# Side-chain swaps in an antibody against a Rhizobium acetyltransferase family protein

The target was an acetyltransferase family protein from Rhizobium rhizogenes. Its site was a largely helical surface bordered by loops and a strand, with an arginine-rich patch on one side and a hydrophobic patch on the other.

Target sequence: MPLKQREMIAAQLFVPSEEEIVWIAETLSPVREIGLVTISPHHDGDWREISYQFHPDFWGRGFAIEALAAIIEFAFIHLSDQVLVAETQSANLASRRLLQRLGMSELRRLSRFGSDQIIYSIRR

Starting antibody Fv: VH: QVQLVQSGAEVKKPGASVKVSCKASGYGFDEHPINWVRQATGQGLEWMGWIDPEDGDIGYAQKFQGRVTMTRNTSISTAYMELSSLRSEDTAVYYCAREYDYKSPRVLAYWGQGTTVTVSS VL: QSVLTQPPSVSAAPGQKVTISCSGSSSNIGIYHVSWYQQLPGTAPKLLIYDSSKRPSGIPDRFSGSKSGTSATLGITGLQTGDEADYYCGTIDLSRGLEAVFGGGTKLTVL

Predicted starting complex, target first:
């Protein structure tokens, strides 16, 4: 059964001297760019962070979770990551729901410039 | 207190579709995803997918991608699972189930009574 | 066919202890917590264990769960004839797009 018949195409960009990888999430029929997913160093932690931005017209359709699951798997299999983190504001309920749907767990909370943040993690 | 009540048994011919309903009560319907699981006679559990009633977001098992559609009607606290292009292998009891809590995705704590779908020529 | 492997059957006398194993992989049990379900004949499954080792309200403490590496175990002590059922483990599988996956089930016979 083709697990990967879904609408994801990733284009990897490497910048010399950085460990940042960017994917463009696209639908397949028709091909449309719907968002970006990035793995990069986390500014407060030891493990790389996954971050994402999806076009609002494509929310609520399973695309974000499909894209993020594929990229987490890629990182664990091909990129040596043992842990990935994601940071979001505690007030950002949509992002928190997405991270929870991915099966990521709350790692810790902190404040940045008066805004409460939650760091989620997933460990292979 | 949490209760999921499913629609009644269905008999279908190959090639048809079936739509099973799951009416929820005893909690805020939009607070927890509903998952669908089926079980053929004498067989194990087979996960089909989930729907989050809050925003309608879905995730389908690859085996059913292209044949399954999960929807909801929040005004009547009801989730739906529709399976198309039915085959005899789709004969099973179909369950809806609510997740335990928001921190435990795909952990199925509250189950409907099941809906028997029979596909025969 | 099952992503998670369980023994097809186990048996023991009333009052004894059994364990039921669930073997997975680094893409499922290695990453995600395990849940366990009891299915009595003719009924819907019932959640016994969540988060690998926690019991929902109403589940007696003679049911226990644990996981280590890519495997999980359900323990049942003080076996009763009412424990005769099918038991399933379940988890999330990252390599299958975050599907829920179940073991093939274990039939427990209390003799």
């Amino acid at each position: 059964m083709p697990l990967k018949q879904r609408e994801m195409i990733a284009a990897q960009l490497f910048v010399p001297s950085e460990e940042e990888i960017v994917w463009i999430a696209e639908t397949l029929s028709p091909v449309r760019e719907i968002g970006l997913v990035t793995i990069s160093p986390h500014h407060d932690g030891d493990w790389r962070e996954i971050s994402y931005q999806f076009h609002p017209d494509f929310w609520g359709r399973g695309f974000a979770i499909e894209a993020l699951a594929a990229i987490i798997e890629f990182a664990f299999i091909h990129l040596s990551d043992q842990v990935l983190v994601a940071e979001t504001q505690s007030a950002n309920l949509a992002s928190r729901r997405l991270l929870q749907r991915l099966g990521m767990s709350e790692l810790r909370r902190l404040s940045r410039f008066g805004s409460d943040q939650i760091i989620y993690s997933i460990r292979r | 207190q949490v209760q999921l009540v499913q629609s009644g048994a269905e008999v279908k011919k190959p090639g048809a579709s079936v739509k099973v309903s799951c009416k929820a009560s005893g909690y805020g319907f939009d607070e927890h995803p509903i998952n669908w699981v089926r079980q053929a006679t004498g067989q194990g559990l087979e996960w089909m997918g989930w729907i989050d009633p809050e925003d309608g977001d879905i995730g389908y098992a690859q085996k059913f991608q292209g044949r399954v559609t999960m929807t909801r009607n929040t005004s009547i606290s009801t989730a739906y699972m529709e399976l198309s292009s039915l085959r005899s292998e789709d004969t099973a009891v179909y369950y809806c189930a609510r997740e335990y809590d928001y921190k435990s995705p795909r952990v199925l704590a509250y189950w409907g009574q099941g809906t028997t779908v029979t596909v025969s020529s | 066919q099952s992503v998670l492997t369980q023994p097809p059957s186990v048996s023991a006398a009333p009052g004894q202890k059994v364990t039921i194993s669930c073997s997975g992989s680094s893409s499922n049990i290695g990453i995600y917590h395990v849940s366990w379900y009891q299915q009595l004949p003719g009924t819907a499954p019932k959640l016994l264990i969540y988060d690998s080792s926690k019991r929902p309200s109403g589940i007696p403490d003679r049911f226990s769960g644990s996981k280590s590496g890519t495997s999980a175990t359900l323990g049942i002590t003080g076996l009763q004839t009412g424990d005769e059922a099918d038991y399933y483990c379940g988890t999330i599988d990252l390599s299958r797009g975050l599907e829920a996956v179940f073991g093939g089930g274990t039939k427990l016979t209390v003799l």

All structures and outcomes here were computed, so every change in binding is a prediction rather than a measurement. Numbering is sequential along each chain. Antibody residues are marked VH or VL, and numbered residues without either mark belong to the target.

In the starting model, CDR-H2 faced the target's Arg97 and Arg101 with VH Trp50 and an acidic cluster of VH Asp52, VH Glu54, VH Asp55 and VH Asp57. The light chain covered the hydrophobic patch around Ala69, Ile72, Phe76 and Ile122. Each trial made one swap in the running best, which at first was this starting design.

## Trial 1: VH D52L

The CDR-H2 swap VH D52L came out about level with the running best in silico. The aspartate had formed salt bridges with Arg97 and Arg101 and rested against the latter, whereas leucine simply lay against Arg97.

Arg101 also lost its salt bridges to VH Asp55 and VH Asp57, but gained one to VH Glu99 and a contact with VH Pro33. These new partners may have offset the losses. The swap was not kept.

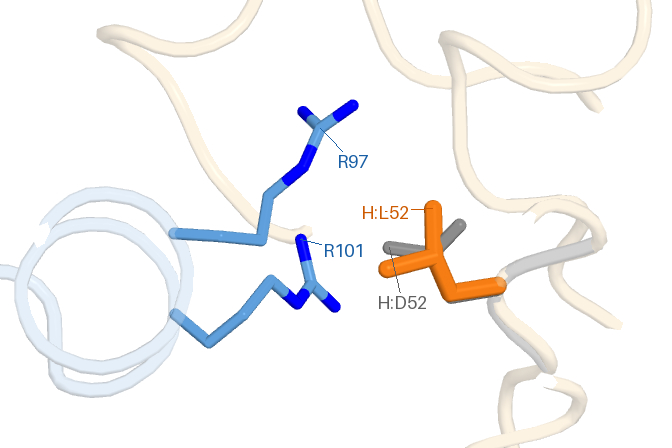
VH D52L is shown with the old side chain in gray, the new one in orange, and target Arg97 and Arg101 in blue. Dashes in these pictures mark polar contacts in a single prediction; the text goes by what most predictions agree on, which may be fewer bonds.

## Trial 2: VH W50Y

With VH W50Y, also in CDR-H2, the design underperformed the running best in silico. Tryptophan had pressed against Arg101, while tyrosine only grazed that residue and Ile65. VH Asp57 also lost its hydrogen bond to the Arg61 backbone. The smaller ring probably covered the arginine less well than the broad indole, so tryptophan stayed.

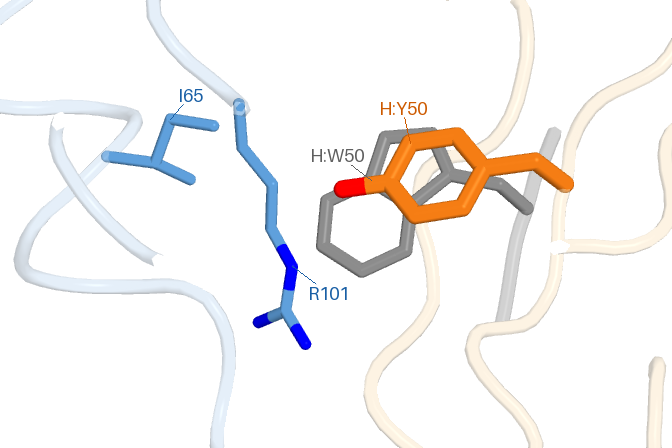
VH W50Y is shown beside target Ile65 and Arg101.

## Trial 3: VH D57K

VH D57K underperformed the running best by a wide margin in silico. This CDR-H2 aspartate had sat against Gly60, hydrogen-bonded to the backbone of Arg61 and Gly62, and formed a salt bridge with Arg101.

The lysine variant could not be placed reliably on the target, leaving its contacts unknown. Lysine cannot accept hydrogen bonds as a carboxylate does, and its positive charge would presumably be unwelcome beside Arg101. The swap was dropped.

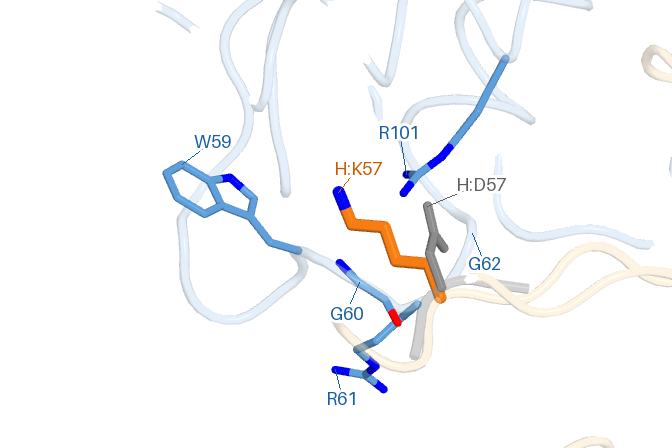
The VH D57K variant is laid onto the earlier design's pose, with target Trp59, Gly60, Arg61, Gly62 and Arg101.

## Trial 4: VH D55W

Placing tryptophan in CDR-H2 through VH D55W gave a design that underperformed the running best in silico. The aspartate's salt bridge to Arg101 gave way to a contact with Ala94. Nearby, VH Asp52 lost its hold on Arg101, and VH Asp57 lost its hydrogen bond to the Gly62 backbone.

Gains elsewhere, including VH Trp50 against Ile65, apparently did not repay this disturbance of the acidic cluster. Aspartate was retained.

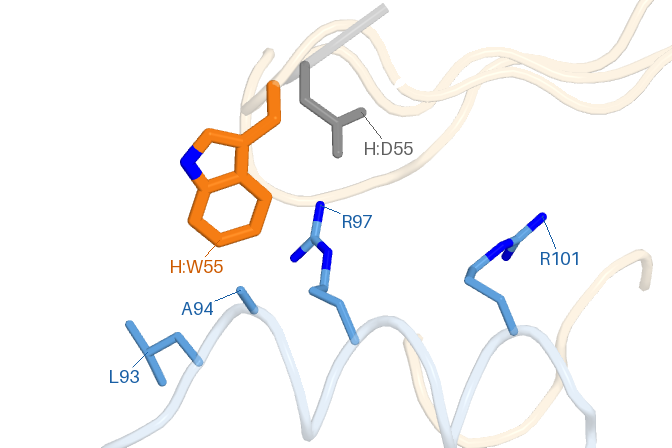
VH D55W appears with target Leu93, Ala94, Arg97 and Arg101.

## Trial 5: VH G56D

VH G56D roughly matched the running best in silico. Glycine and aspartate alike only brushed Gly60, and the added carboxylate found no salt bridge. Extra negative charge in CDR-H2 seemed to offer little without a partner in reach, and glycine remained.

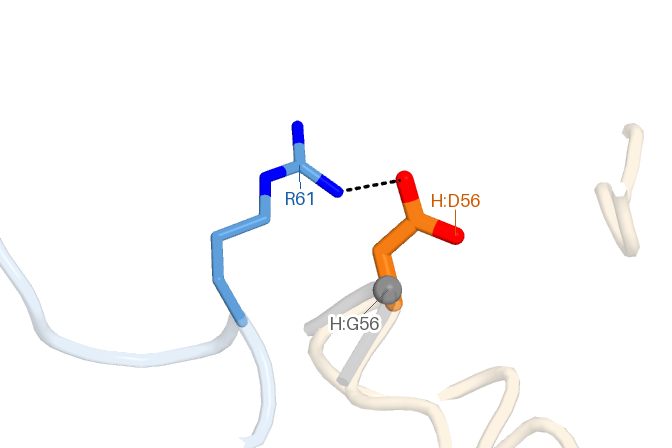
VH G56D is shown near target Arg61.

## Trial 6: VH D57I

The design carrying VH D57I heavily underperformed the running best in silico. Isoleucine could supply neither the aspartate's hydrogen bonds to the target loop nor its salt bridge to Arg101, and no trustworthy binding arrangement emerged.

Since a neutral side chain and a positive one had both fared badly, charge repulsion alone could not explain the results. Loss of the carboxylate was the likelier common cause, and VH Asp57 was kept.

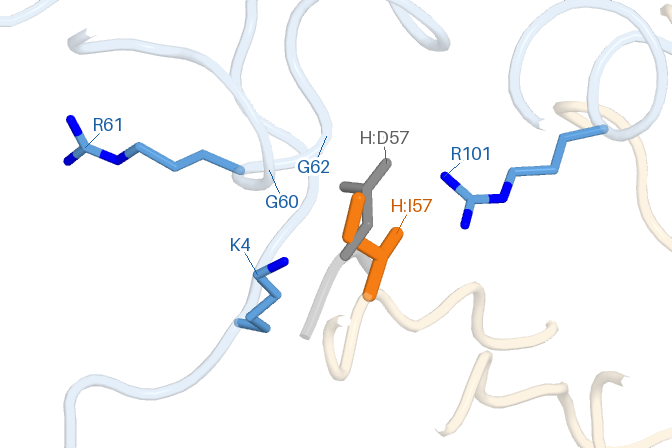
VH D57I is drawn with target Lys4, Gly60, Arg61, Gly62 and Arg101.

## Trial 7: VH D30Q

In CDR-H1, VH D30Q made no appreciable difference in silico. Both aspartate and glutamine had only glancing contact with Arg97, which suggested that this peripheral charge contributed little. The running best stood unchanged.

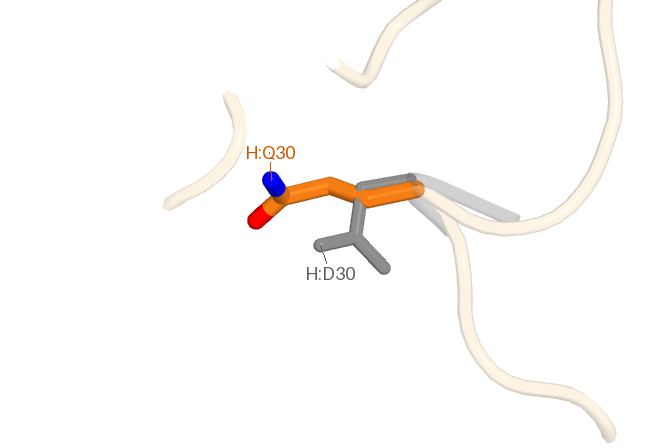
VH D30Q is shown with no target residue close enough to be drawn.

## Trial 8: VH G59Y

VH G59Y, at the end of CDR-H2, outperformed the running best in silico. Glycine had made no consistent contact with the target. Tyrosine hydrogen-bonded to Arg6 and settled against Ile65, while neighbouring VH Ile58 came to rest on Arg61.

VH Glu54 lost its packing against Arg97, as did VL Leu98 against Ile65. The gain plausibly came from filling unused space with a ring suited to a nonpolar neighbour and a hydroxyl suited to a polar one. This variant became the running best.

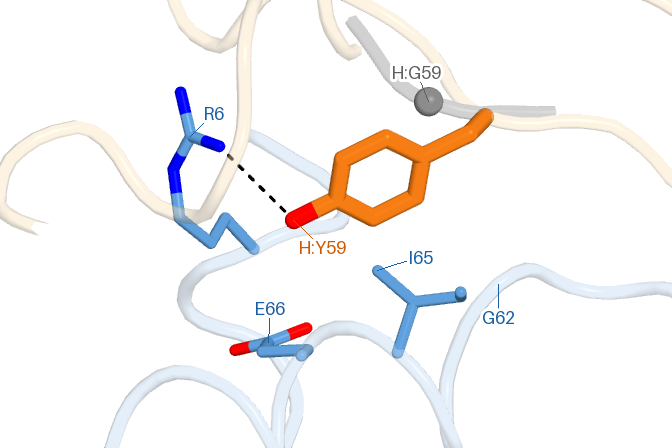
VH G59Y is shown among target Arg6, Gly62, Ile65 and Glu66.

## Trial 9: VL R96M

The CDR-L3 swap VL R96M performed on a par with the new running best in silico. Arginine had only skimmed Arg6, and methionine did no more with Lys4 and Arg6. Removing a positive charge near these basic residues brought no clear benefit, perhaps because the contact was so marginal. The swap was set aside.

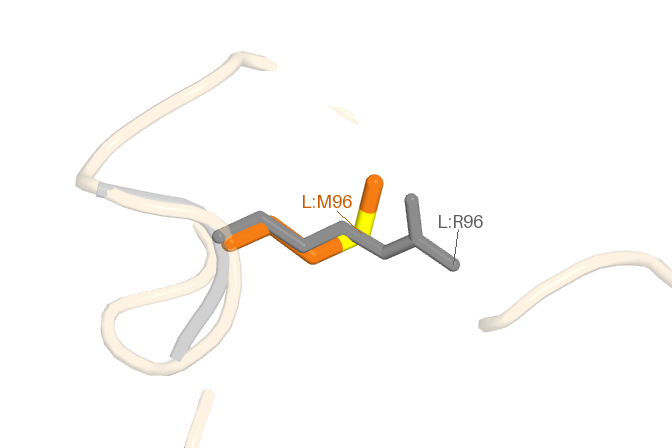
VL R96M appears without target residues, as none lies near enough to be drawn.

## Trial 10: VL L98A

Shortening a CDR-L3 side chain with VL L98A produced a design that outperformed the running best in silico. Leucine had leaned on Ala69 and Leu102, whereas alanine scarcely reached Ile65 and Ala69. Elsewhere, VH Glu54 gained a salt bridge with Arg97.

The reduced local contact did not explain the improvement, though the smaller residue may have let the antibody settle differently. The swap was carried forward alongside VH G59Y.

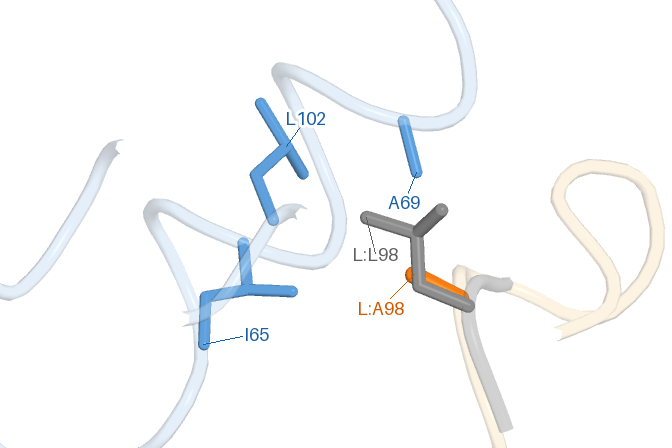
VL L98A is shown with target Ile65, Ala69 and Leu102.

## Trial 11: VH P33V

VH P33V, in CDR-H1, was about even with the running best in silico. Proline had lacked a lasting target contact, and valine reached Arg101. However, VH Arg106 now also lay close to that positively charged residue, so added packing and repulsion may have cancelled out. Proline stayed.

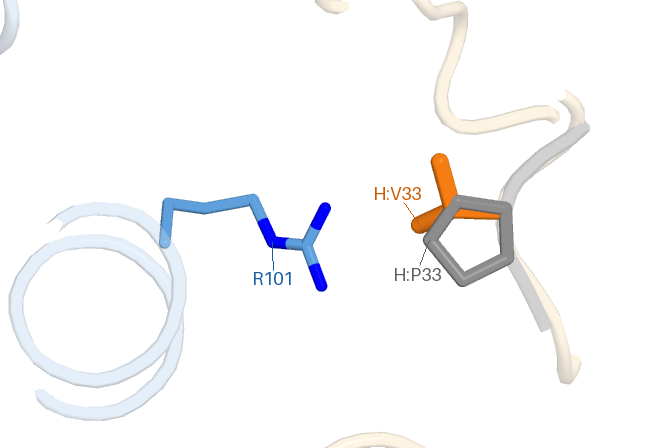
VH P33V is drawn next to target Arg101.

## Trial 12: VH Y102T

In CDR-H3, VH Y102T left performance in silico essentially unchanged. In the running best the tyrosine lay against Gln100, which threonine hardly touched. That ring contact therefore seemed to be worth little. The swap was not adopted.

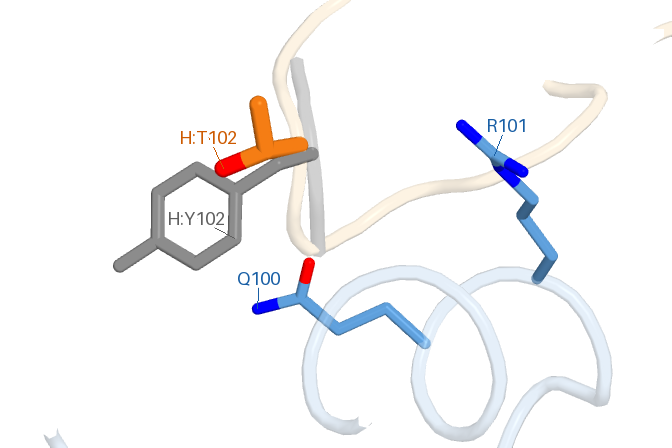
VH Y102T is shown with target Gln100 and Arg101.

## Trial 13: VH Y102R

At the same position, VH Y102R outperformed the running best in silico. Tyrosine's contact with Gln100 was replaced by arginine lying along Arg97, with its positive charge close to both Arg97 and Arg101.

Charge alone would argue against this result, and the contacts did not fully explain it. Arginines can stack against each other, and the nearby acidic cluster may have softened the repulsion. Merely removing the ring was unlikely to be the cause, since threonine had brought no gain. The swap joined the running best.

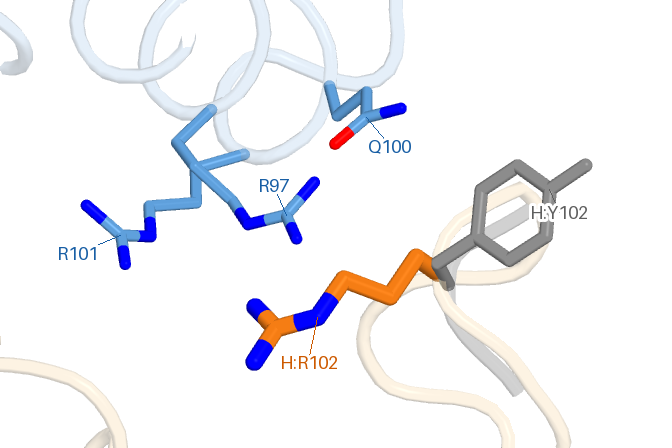
VH Y102R appears beside target Arg97, Gln100 and Arg101.

## Trial 14: VH D52S

Back in CDR-H2, VH D52S greatly underperformed the running best in silico. Aspartate had held Arg101 through packing and a salt bridge. Serine instead touched and hydrogen-bonded to Arg97, and the antibody shifted on the target. VH Glu54 paired with the target's Arg96 and VH Asp55 with Arg97, while CDR-H2 contacts to Gly60, Arg61 and Ile65 were lost.

Leucine had been tolerated here, albeit in an earlier design, so lost charge was probably not the whole cause. Serine may have lacked both the charge and the bulk to hold the loop in register. The swap was discarded.

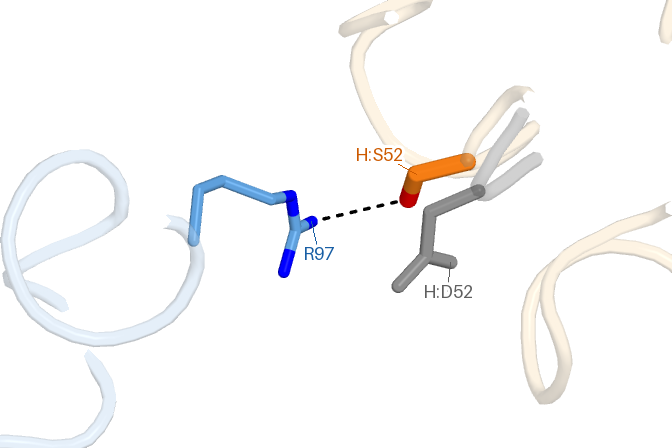
VH D52S is shown with target Arg97, the old binder being laid onto the new pose.

## The resulting design

The overall best design combined VH G59Y, VL L98A and VH Y102R. It far outperformed the starting antibody in silico, and its interface was predicted with confidence.

Final sequence: VH: QVQLVQSGAEVKKPGASVKVSCKASGYGFDEHPINWVRQATGQGLEWMGWIDPEDGDIYYAQKFQGRVTMTRNTSISTAYMELSSLRSEDTAVYYCAREYDRKSPRVLAYWGQGTTVTVSS VL: QSVLTQPPSVSAAPGQKVTISCSGSSSNIGIYHVSWYQQLPGTAPKLLIYDSSKRPSGIPDRFSGSKSGTSATLGITGLQTGDEADYYCGTIDLSRGAEAVFGGGTKLTVL

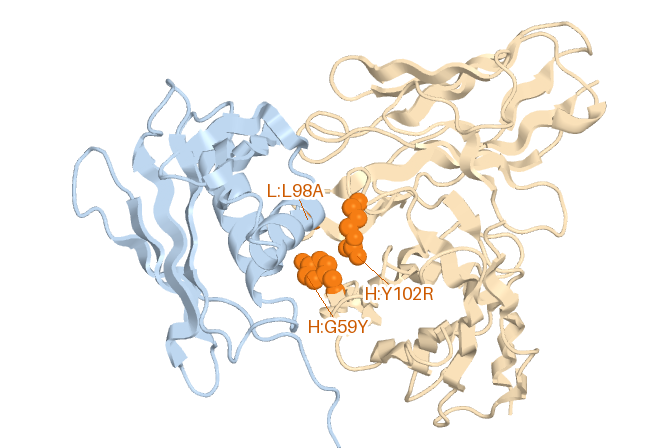
The whole final complex is shown with the target in pale blue, the binder in pale orange, and side chains that differ from the start as orange spheres.

## What this target wants from a binder

The predictions favor an acidic CDR-H2 around the target's arginines, with VH Asp52, VH Asp55 and VH Asp57 meeting Arg101 and VH Glu54 meeting Arg97. Beside them, they favor a broad ring at VH Trp50 and a tyrosine at VH position 59 that reaches Arg6 and Ile65. At VH position 102 they prefer arginine to tyrosine or threonine, despite the like charges nearby.

On the hydrophobic patch, the models place nonpolar VL Ile31 and VL Leu94 against Phe76 and its neighbours, with VL Tyr32 hydrogen-bonded to the Leu102 backbone, although no trial varied these positions. At VL position 98 they favor alanine over the larger leucine.

The predictions argue most strongly against lysine or isoleucine at VH position 57 and serine at VH position 52. They also disfavor trading VH Asp55 for bulky tryptophan or shrinking VH Trp50 to tyrosine, and they offer little reward for changing charges that only skim the target.